# Mutating a minibinder against an FHA domain-containing protein

Target, a bacterial FHA domain-containing protein: MSGQLPTDEPVTQGETTQTHEVAKFLRNYHVALVTLEGPGEGENVPVTRLPFIIGRGNQATMIIDNETISRNHAEIRLSADGRLEVLDKGSSNGSFVNGERVTAALIDDGDQIRFGAARFELALEERPQRVPISV

Starting binder, 94 residues: SDEEEDEADLAEARAAARAALRADPTLENFDRVYNQAFAVLAQQMRERERRRLGPEPTAEQERRARESRRRRLREMMRRLHAFMREVFRELRAQ

Structure prediction before any mutation:
Amino acid sequence: MSGQLPTDEPVTQGETTQTHEVAKFLRNYHVALVTLEGPGEGENVPVTRLPFIIGRGNQATMIIDNETISRNHAEIRLSADGRLEVLDKGSSNGSFVNGERVTAALIDDGDQIRFGAARFELALEERPQRVPISV
Amino acid sequence: SDEEEDEADLAEARAAARAALRADPTLENFDRVYNQAFAVLAQQMRERERRRLGPEPTAEQERRARESRRRRLREMMRRLHAFMREVFRELRAQ
Repeated sequence: MSGQLPTDEPVTQGETTQTHEVAKFLRNYHVALVTLEGPGEGENVPVTRLPFIIGRGNQATMIIDNETISRNHAEIRLSADGRLEVLDKGSSNGSFVNGERVTAALIDDGDQIRFGAARFELALEERPQRVPISV
Repeated sequence: SDEEEDEADLAEARAAARAALRADPTLENFDRVYNQAFAVLAQQMRERERRRLGPEPTAEQERRARESRRRRLREMMRRLHAFMREVFRELRAQ
């Protein structure tokens, strides 16, 4: 049995379309944040859903327990053009891409992203095509 | 050298993949193990690359490193996938 839809909420076509595009993107690309400075330094944080919410609050997808991080600090999302984008959510200490403060910015493999005192490298790798396993 | 380090990482990935496939020889687990190995190998290459380049690489150094990493990672994953298919076939023949 495939997943159940909520009985009380209709599924809008726009949200369904975006959900399909996100799933398609994540099947084709491996996405992770590599922690360069801050809590969890050296760790690889997989991004397995979009939007991916960064913050100190308990509703964030990635919780960073650091005073320089706002409760709802930023998110990474898939733009309408199918590219990764970081959006600052009005954070106190800002969000930065390659050293420049941003409100919203497209991001790509190798970009350095900073939220307060926490710094990451975006790892974006296209998954290799595989030869199907024959029965 | 990059080649020696890549070969060591691939050997570890092969051993881990064999063990994981023996524990659960399903196509679903094959995909999970393959994707996890990709993440691990990519992370290991990036870490060594960052240490080699230091804290302030030029844009040209970063571009060349990224291109090398993508090429080497693609090749390593091709080799790992072939190995995993061989192991999977052996397990199914039992």

The site includes an acidic patch (target D109, E121 and E125), nearby target H30, and a loop bearing target R127, P128, R130 and I133. The binder meets it with helices 2 and 3. Every structure here, and every gain, loss or tie in binding, is a computational estimate rather than a measurement.

Each step mutates the parent, the best design so far, and is judged against it. Only improvements carry forward. Residues belong to the binder unless marked as the target's.

## Step 1: E62R/R70K

In which direction does E62R/R70K push binding?

Prediction: Upward, and this variant becomes the parent. Both positions lie in helix 3. R70 forms a salt bridge with target D109, whereas K70 only grazes target E125. Position 62 has no steady contact before or after, so the contacts do not explain the gain, though added positive charge may suit the acidic patch.

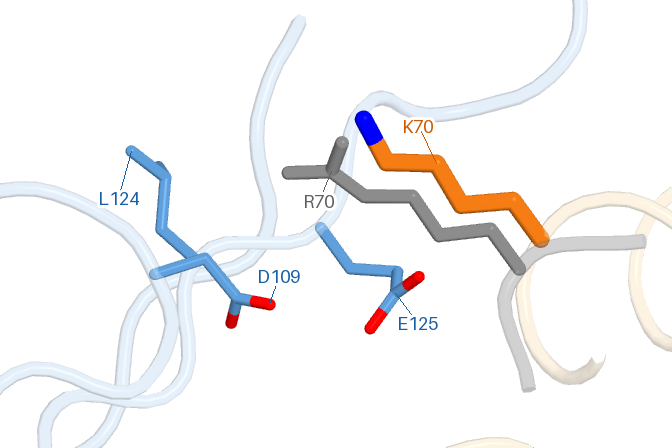
R70K beside target D109, L124 and E125, with the old side chain gray, the new one orange and target residues blue. Only one of the repeated predictions is pictured each time, with dashes for its possible hydrogen bonds; the text follows the consensus of the predictions, so the two can differ.

## Step 2: Y34I/Q43Y/R50V

Up, down or flat: where is binding after Y34I/Q43Y/R50V?

Prediction: Far down. In the parent's helix 2, Y34 rests against target R130, Q43 against target N44 and R50 against target L36. The variant cannot be placed reliably. Shorter, branched side chains at 34 and 50 may fail to reach their partners.

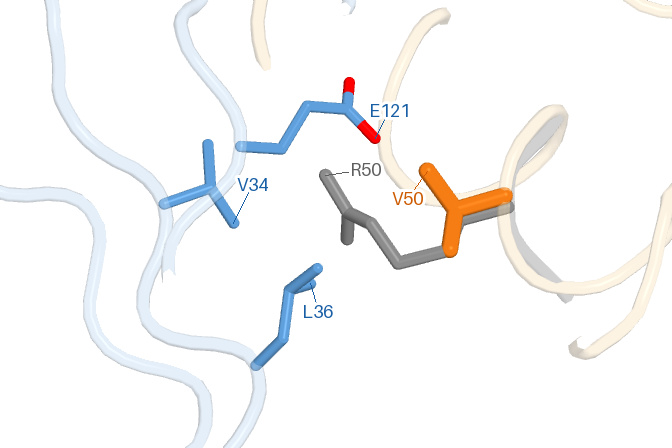
R50V laid onto the parent's pose, near target V34, L36 and E121.

## Step 3: Y34F/L73M/F88Y

Would leaving Y34F/L73M/F88Y off the panel mean missing a better binder?

Prediction: No, modelled binding declines sharply. Y34 loses its hydroxyl beside target R130. In helix 3, L73 lies against target E125, while F88 has no steady partner. These mutations look conservative, yet together they leave no dependable pose from which to identify a cause.

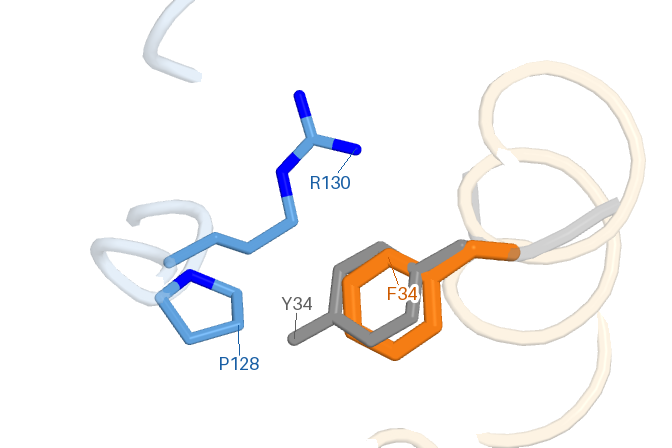
Y34F laid onto the parent's pose, near target P128 and R130.

## Step 4: A39T/H81I

For A39T/H81I, what is the direction of any change in binding?

Prediction: Downward. Threonine at 39 in helix 2 only brushes target H30, as alanine does. In helix 3, H81 leans on target R130, but I81 finds no lasting contact. Losing the flat ring against that arginine is a plausible cost.

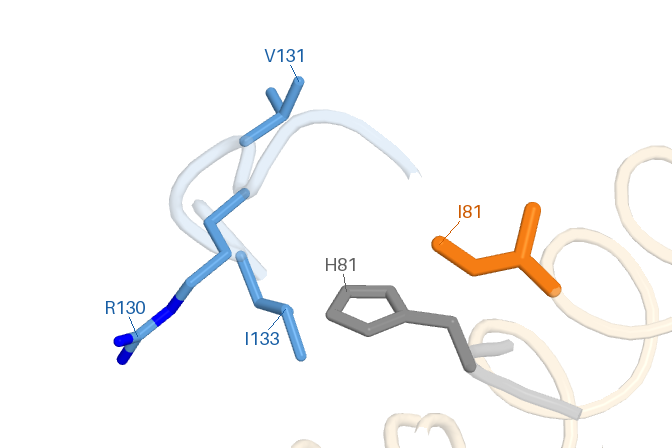
H81I with target R130, V131 and I133.

## Step 5: F38Y/F88Y

What is the call on F38Y/F88Y: keep, cut or indifferent?

Prediction: Cut; expected binding is much worse. F38 in helix 2 nestles among target H30, E125, R127 and P128, while F88 makes no steady contact. The variant has no convincing bound arrangement, perhaps because an added hydroxyl fits poorly at 38.

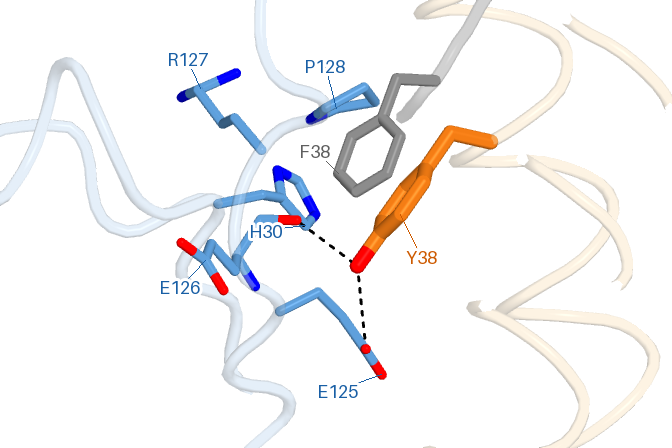
F38Y among target H30, E125, R127 and P128.

## Step 6: Y34F/F38V

Which way does Y34F/F38V move binding?

Prediction: Steeply downward. These helix 2 neighbours cover the target's loop, Y34 at target R130 and F38 around target P128. The variant's placement is uncertain. Valine may be too short, and it favors helices poorly, but Y34F could also contribute.

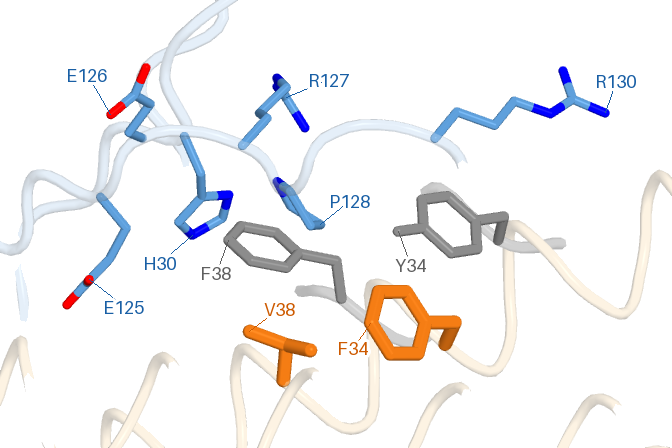
Y34F/F38V with target H30, E125, P128 and R130.

## Step 7: N35A/A39T/R50H

Is binding up, down or flat after N35A/A39T/R50H?

Prediction: Down by a wide margin. Along the parent's helix 2, N35 skims target R127, A39 skims target H30, and R50 lies against target L36. No reliable complex emerges for the variant. Histidine's shorter reach at 50 is one possible reason.

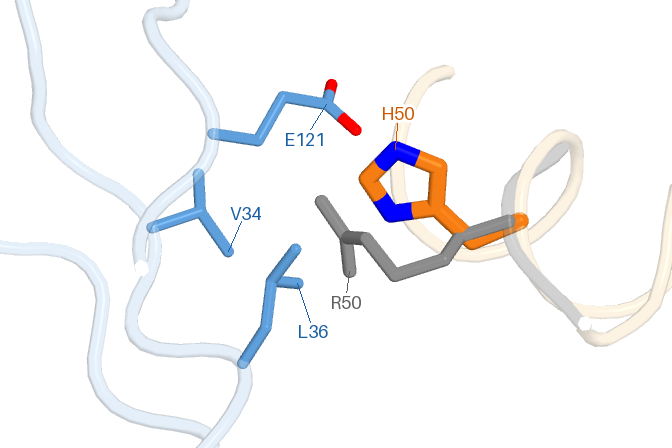
R50H laid onto the parent's pose, near target V34, L36 and E121.

## Step 8: R69M/H81Q

Would skipping R69M/H81Q mean overlooking a better binder?

Prediction: No, computed binding falls heavily. In the parent's helix 3, R69 forms salt bridges with target D109 and E125, and H81 meets target R130. The variant has no trustworthy pose. Methionine cannot pair with acids, which may compound the loss of the histidine ring.

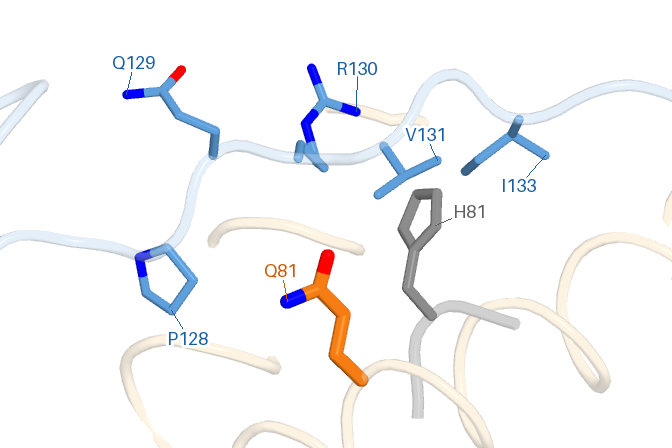
H81Q with target P128, R130, V131 and I133.

## Step 9: F38Q/Q43E

How does binding change, if at all, with F38Q/Q43E?

Prediction: It deteriorates greatly. On helix 2, polar glutamine replaces the ring that covers target P128 and its neighbours, and an acid replaces Q43 beside target N44. The new contacts cannot be established, but lost hydrophobic packing at 38 is a reasonable suspect.

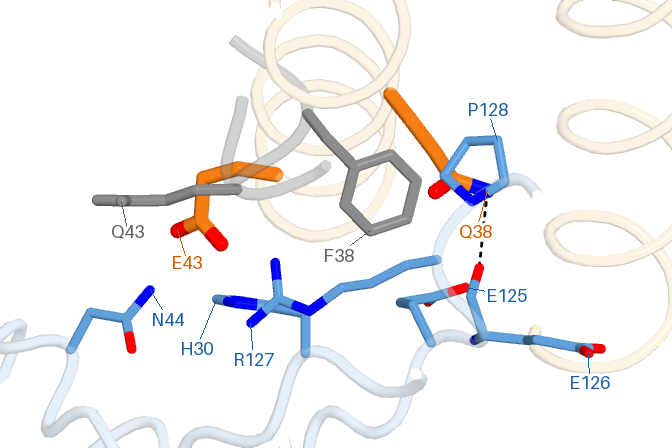
F38Q/Q43E with target H30, N44, E125 and P128.

## Step 10: R46K/L73F

Keep, cut or indifferent: which fits R46K/L73F?

Prediction: Cut; modelled binding is far weaker. R46 in helix 2 pairs with target D109, E121 and E125 and rests on target A123. L73 also adjoins target E125. The variant does not dock convincingly. Lysine may not span these acids as arginine's broad tip does, and phenylalanine may crowd them.

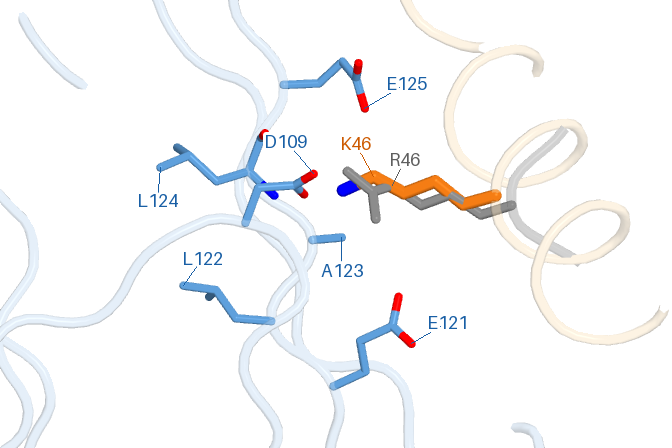
R46K laid onto the parent's pose, near target D109, E121, A123 and E125.

## Step 11: D31S/Q43E

In which direction does D31S/Q43E shift binding?

Prediction: Nowhere much, so the parent stays. On helix 2, S31 gives up the salt bridge to target R130. E43 keeps the contact with target N44 and adds a hydrogen bond to it, while F38 picks up target E126. The changes may offset each other, or each may matter little.

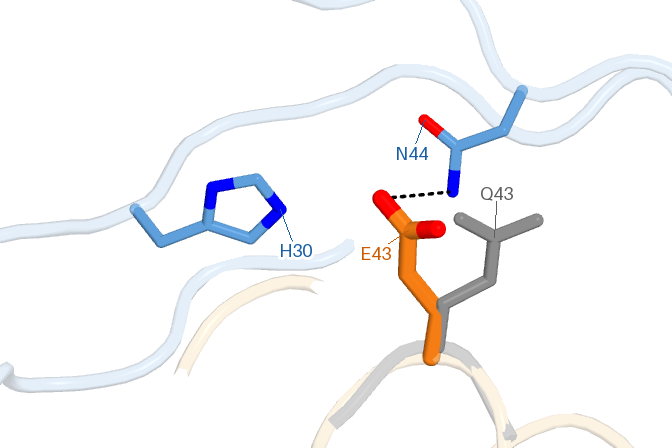
Q43E with target H30 and N44.

## Step 12: L73V/R85M

Up, down or flat: how does binding fare with L73V/R85M?

Prediction: Sharply down. In the parent's helix 3, L73 sits against target E125 and R85 just reaches target I133. The variant has no credible placement. Valine might leave a gap or strain the helix, though its effect cannot be separated from that of R85M.

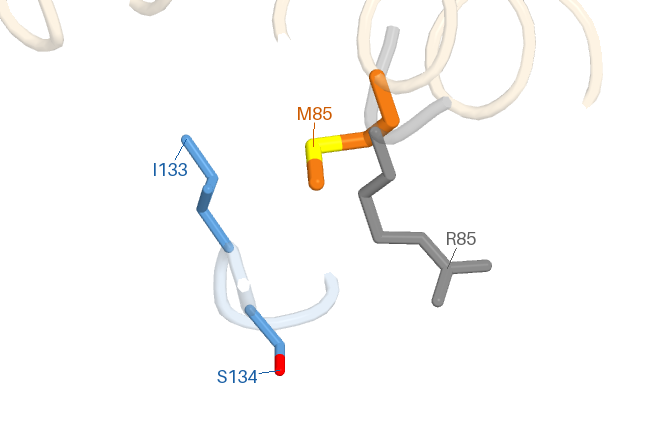
R85M with target I133 and S134.

## Step 13: N35E/F38L/S68D

Would omitting N35E/F38L/S68D mean missing a better binder?

Prediction: Yes, expected binding is far better, and this becomes the parent. In helix 2, N35 hardly reaches target R127, but E35 forms a salt bridge with it and lies against both it and target P128. Of the partners of F38, L38 keeps only target P128. Position 68 in helix 3 has no steady contact either way.

Elsewhere, A42, R46 and R62 gain packing against target E125, E121 and N98, respectively. Q43 leaves target N44, R66 loses its packing against target D109, and R69 loses its bridge to target E125. The new charge pair plausibly helps. Leucine may also supply a nonpolar fit that tyrosine, valine and glutamine cannot, though no mutation is isolated.

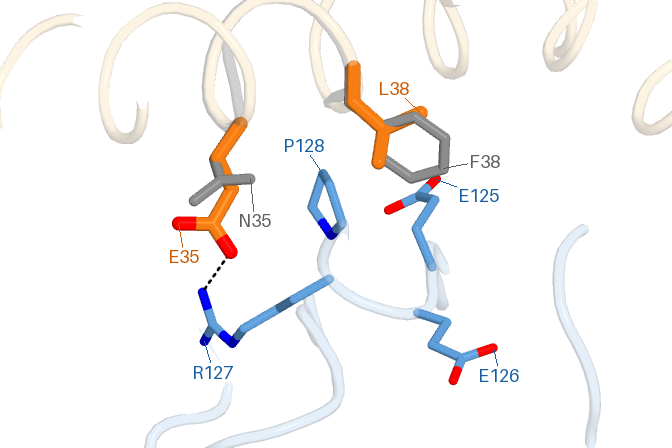
N35E/F38L near target E125, R127 and P128, with the old binder laid onto the new pose.

## Step 14: A39L/E56N

For A39L/E56N, which way does binding go, if it moves?

Prediction: Strongly upward, and both mutations carry forward. Where A39 only brushes target H30, L39 reaches from helix 2 to settle against target H30 and E125. Loop position 56 has no steady partner before or after. K70 gains a salt bridge to target E125, while E35 loses packing against target R127 but keeps its salt bridge. Leucine probably fills space that alanine leaves open and threonine cannot reach.

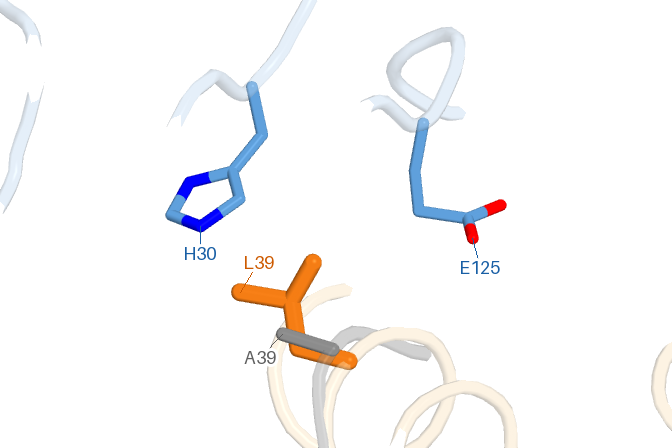
A39L with target H30 and E125.

## Step 15: Q43K/R62E/F88Y

What is the verdict on Q43K/R62E/F88Y: keep, cut or indifferent?

Prediction: Cut; computed binding worsens greatly. Position 43 trades glancing contact with target V34 and E121 for the same with target N44, and Y88 meets target I133 as F88 now does. R62 rests against target N98. E62 hydrogen-bonds to that residue but brings negative charge close to target D111, and R69 loses its hydrogen bond to the backbone of target D109. Repulsion may be unsettling this part of helix 3.

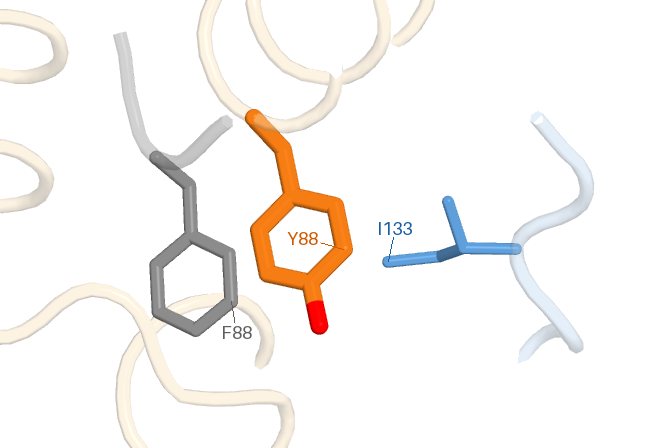
F88Y with target I133.

## Step 16: L39I/R50W

Which way does L39I/R50W push binding?

Prediction: Downward. On helix 2, I39 keeps target H30 but loses target E125, which L38 now touches. W50 lies against target Q112, giving up arginine's packing with target L36 and its salt bridge to target E121. Both leucine's shape and arginine's charge may matter here.

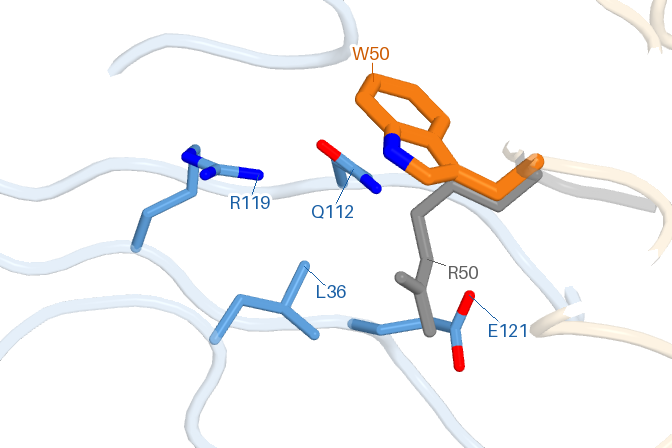
R50W with target L36, Q112, R119 and E121.

## Step 17: R50I/R62E/K70L

After R50I/R62E/K70L, is binding up, down or flat?

Prediction: Down. The binder adopts a different pose, in which I50 loses target L36 and E121, and E62 leaves target N98 to graze target E125. K70 pairs with target D109 and E125 and hydrogen-bonds to the backbone of target L124, whereas L70 sits among target V34, L36 and E121. That packing apparently cannot make up for the lost positive charges.

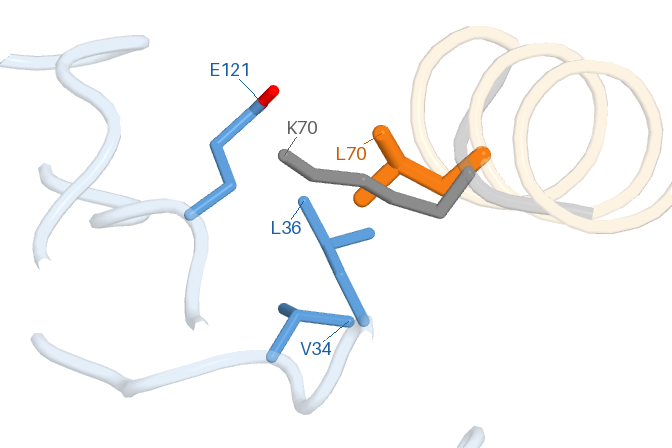
K70L near target V34, L36 and E121, with the old binder laid onto the new pose.

## Step 18: A42K/R50Y

Would passing over A42K/R50Y mean losing a better binder?

Prediction: No, modelled binding drops steeply. In the parent's helix 2, small A42 fits against target E125, and R50 engages target L36 and E121. The variant's pose is unresolved. Lysine may be too bulky at 42 despite its complementary charge, and tyrosine cannot replace a salt bridge.

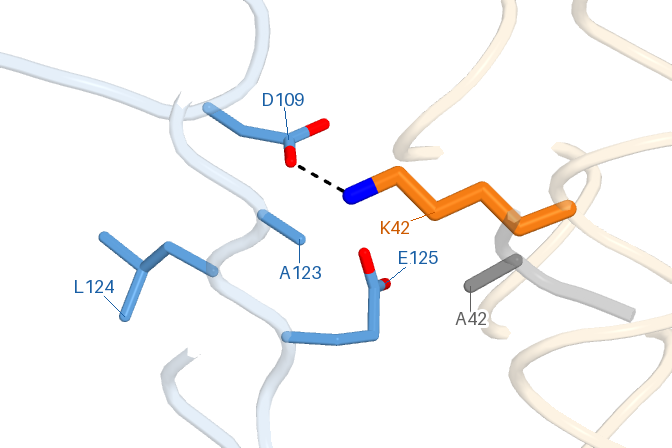
A42K with target D109, A123, L124 and E125.

## Step 19: D9A/A23E/K70R

What change in binding, if any, follows D9A/A23E/K70R?

Prediction: Essentially none, and the parent stays. Positions 9 and 23 in helix 1 make no steady target contact in either form. R70 exchanges lysine's links to target D109, L124 and E125 for a salt bridge with target D108, suggesting that either positive residue can serve in this background.

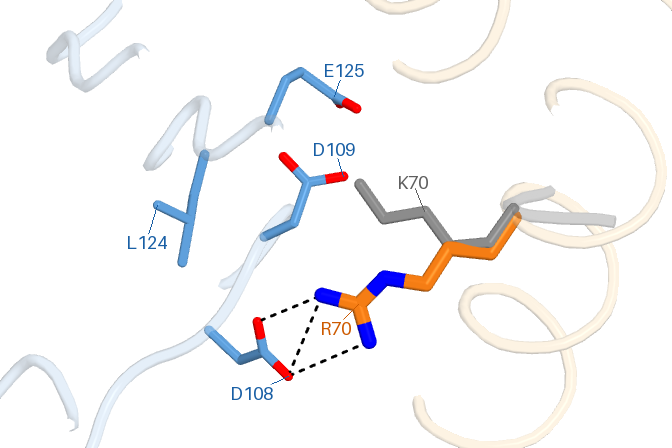
K70R with target D108, D109, L124 and E125.

## The resulting design

The best design is the step 14 variant, N35E/F38L/A39L/E56N/E62R/S68D/R70K relative to the start. It is predicted to bind far better than the starting binder, and its interface is modelled with confidence.

Final binder: SDEEEDEADLAEARAAARAALRADPTLENFDRVYEQALLVLAQQMRERERRRLGPNPTAEQRRRAREDRKRRLREMMRRLHAFMREVFRELRAQ

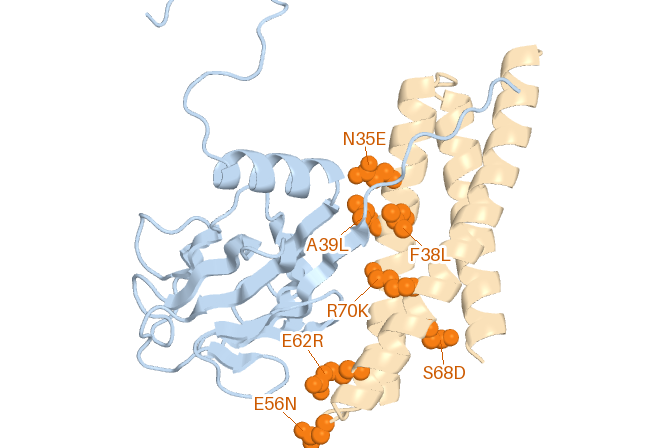
The whole final complex, with the target pale blue, the binder pale orange and side chains that differ from the start as orange spheres.

## What this target wants from a binder

The predictions favor long, positive side chains facing the acidic patch. R46 bridges target D109, E121 and E125, R50 reaches target E121, and R66, R69 and K70 together cover target D108, D109, D111 and E125. R62 sits nearby against target N98.

At the target's loop, the favored charge reverses: E35 pairs with target R127, and the seemingly more dispensable D31 with target R130. Packing comes from Y34 and L38 on target P128, L39 on target H30 and E125, and a small A42 beside target E125. H81 meets target V131, while L27, F30, R85 and F88 gather around target I133.

The predictions discourage an acid at 62, bulk at 42, polar or beta-branched residues at 38 and 39, and neutral replacements at 50, 69 and 70. Variants that change Y34, R46, L73, H81, R85 or F88 also fare poorly, even when the swap looks mild. Because every step combines mutations, these preferences for individual positions remain inferences.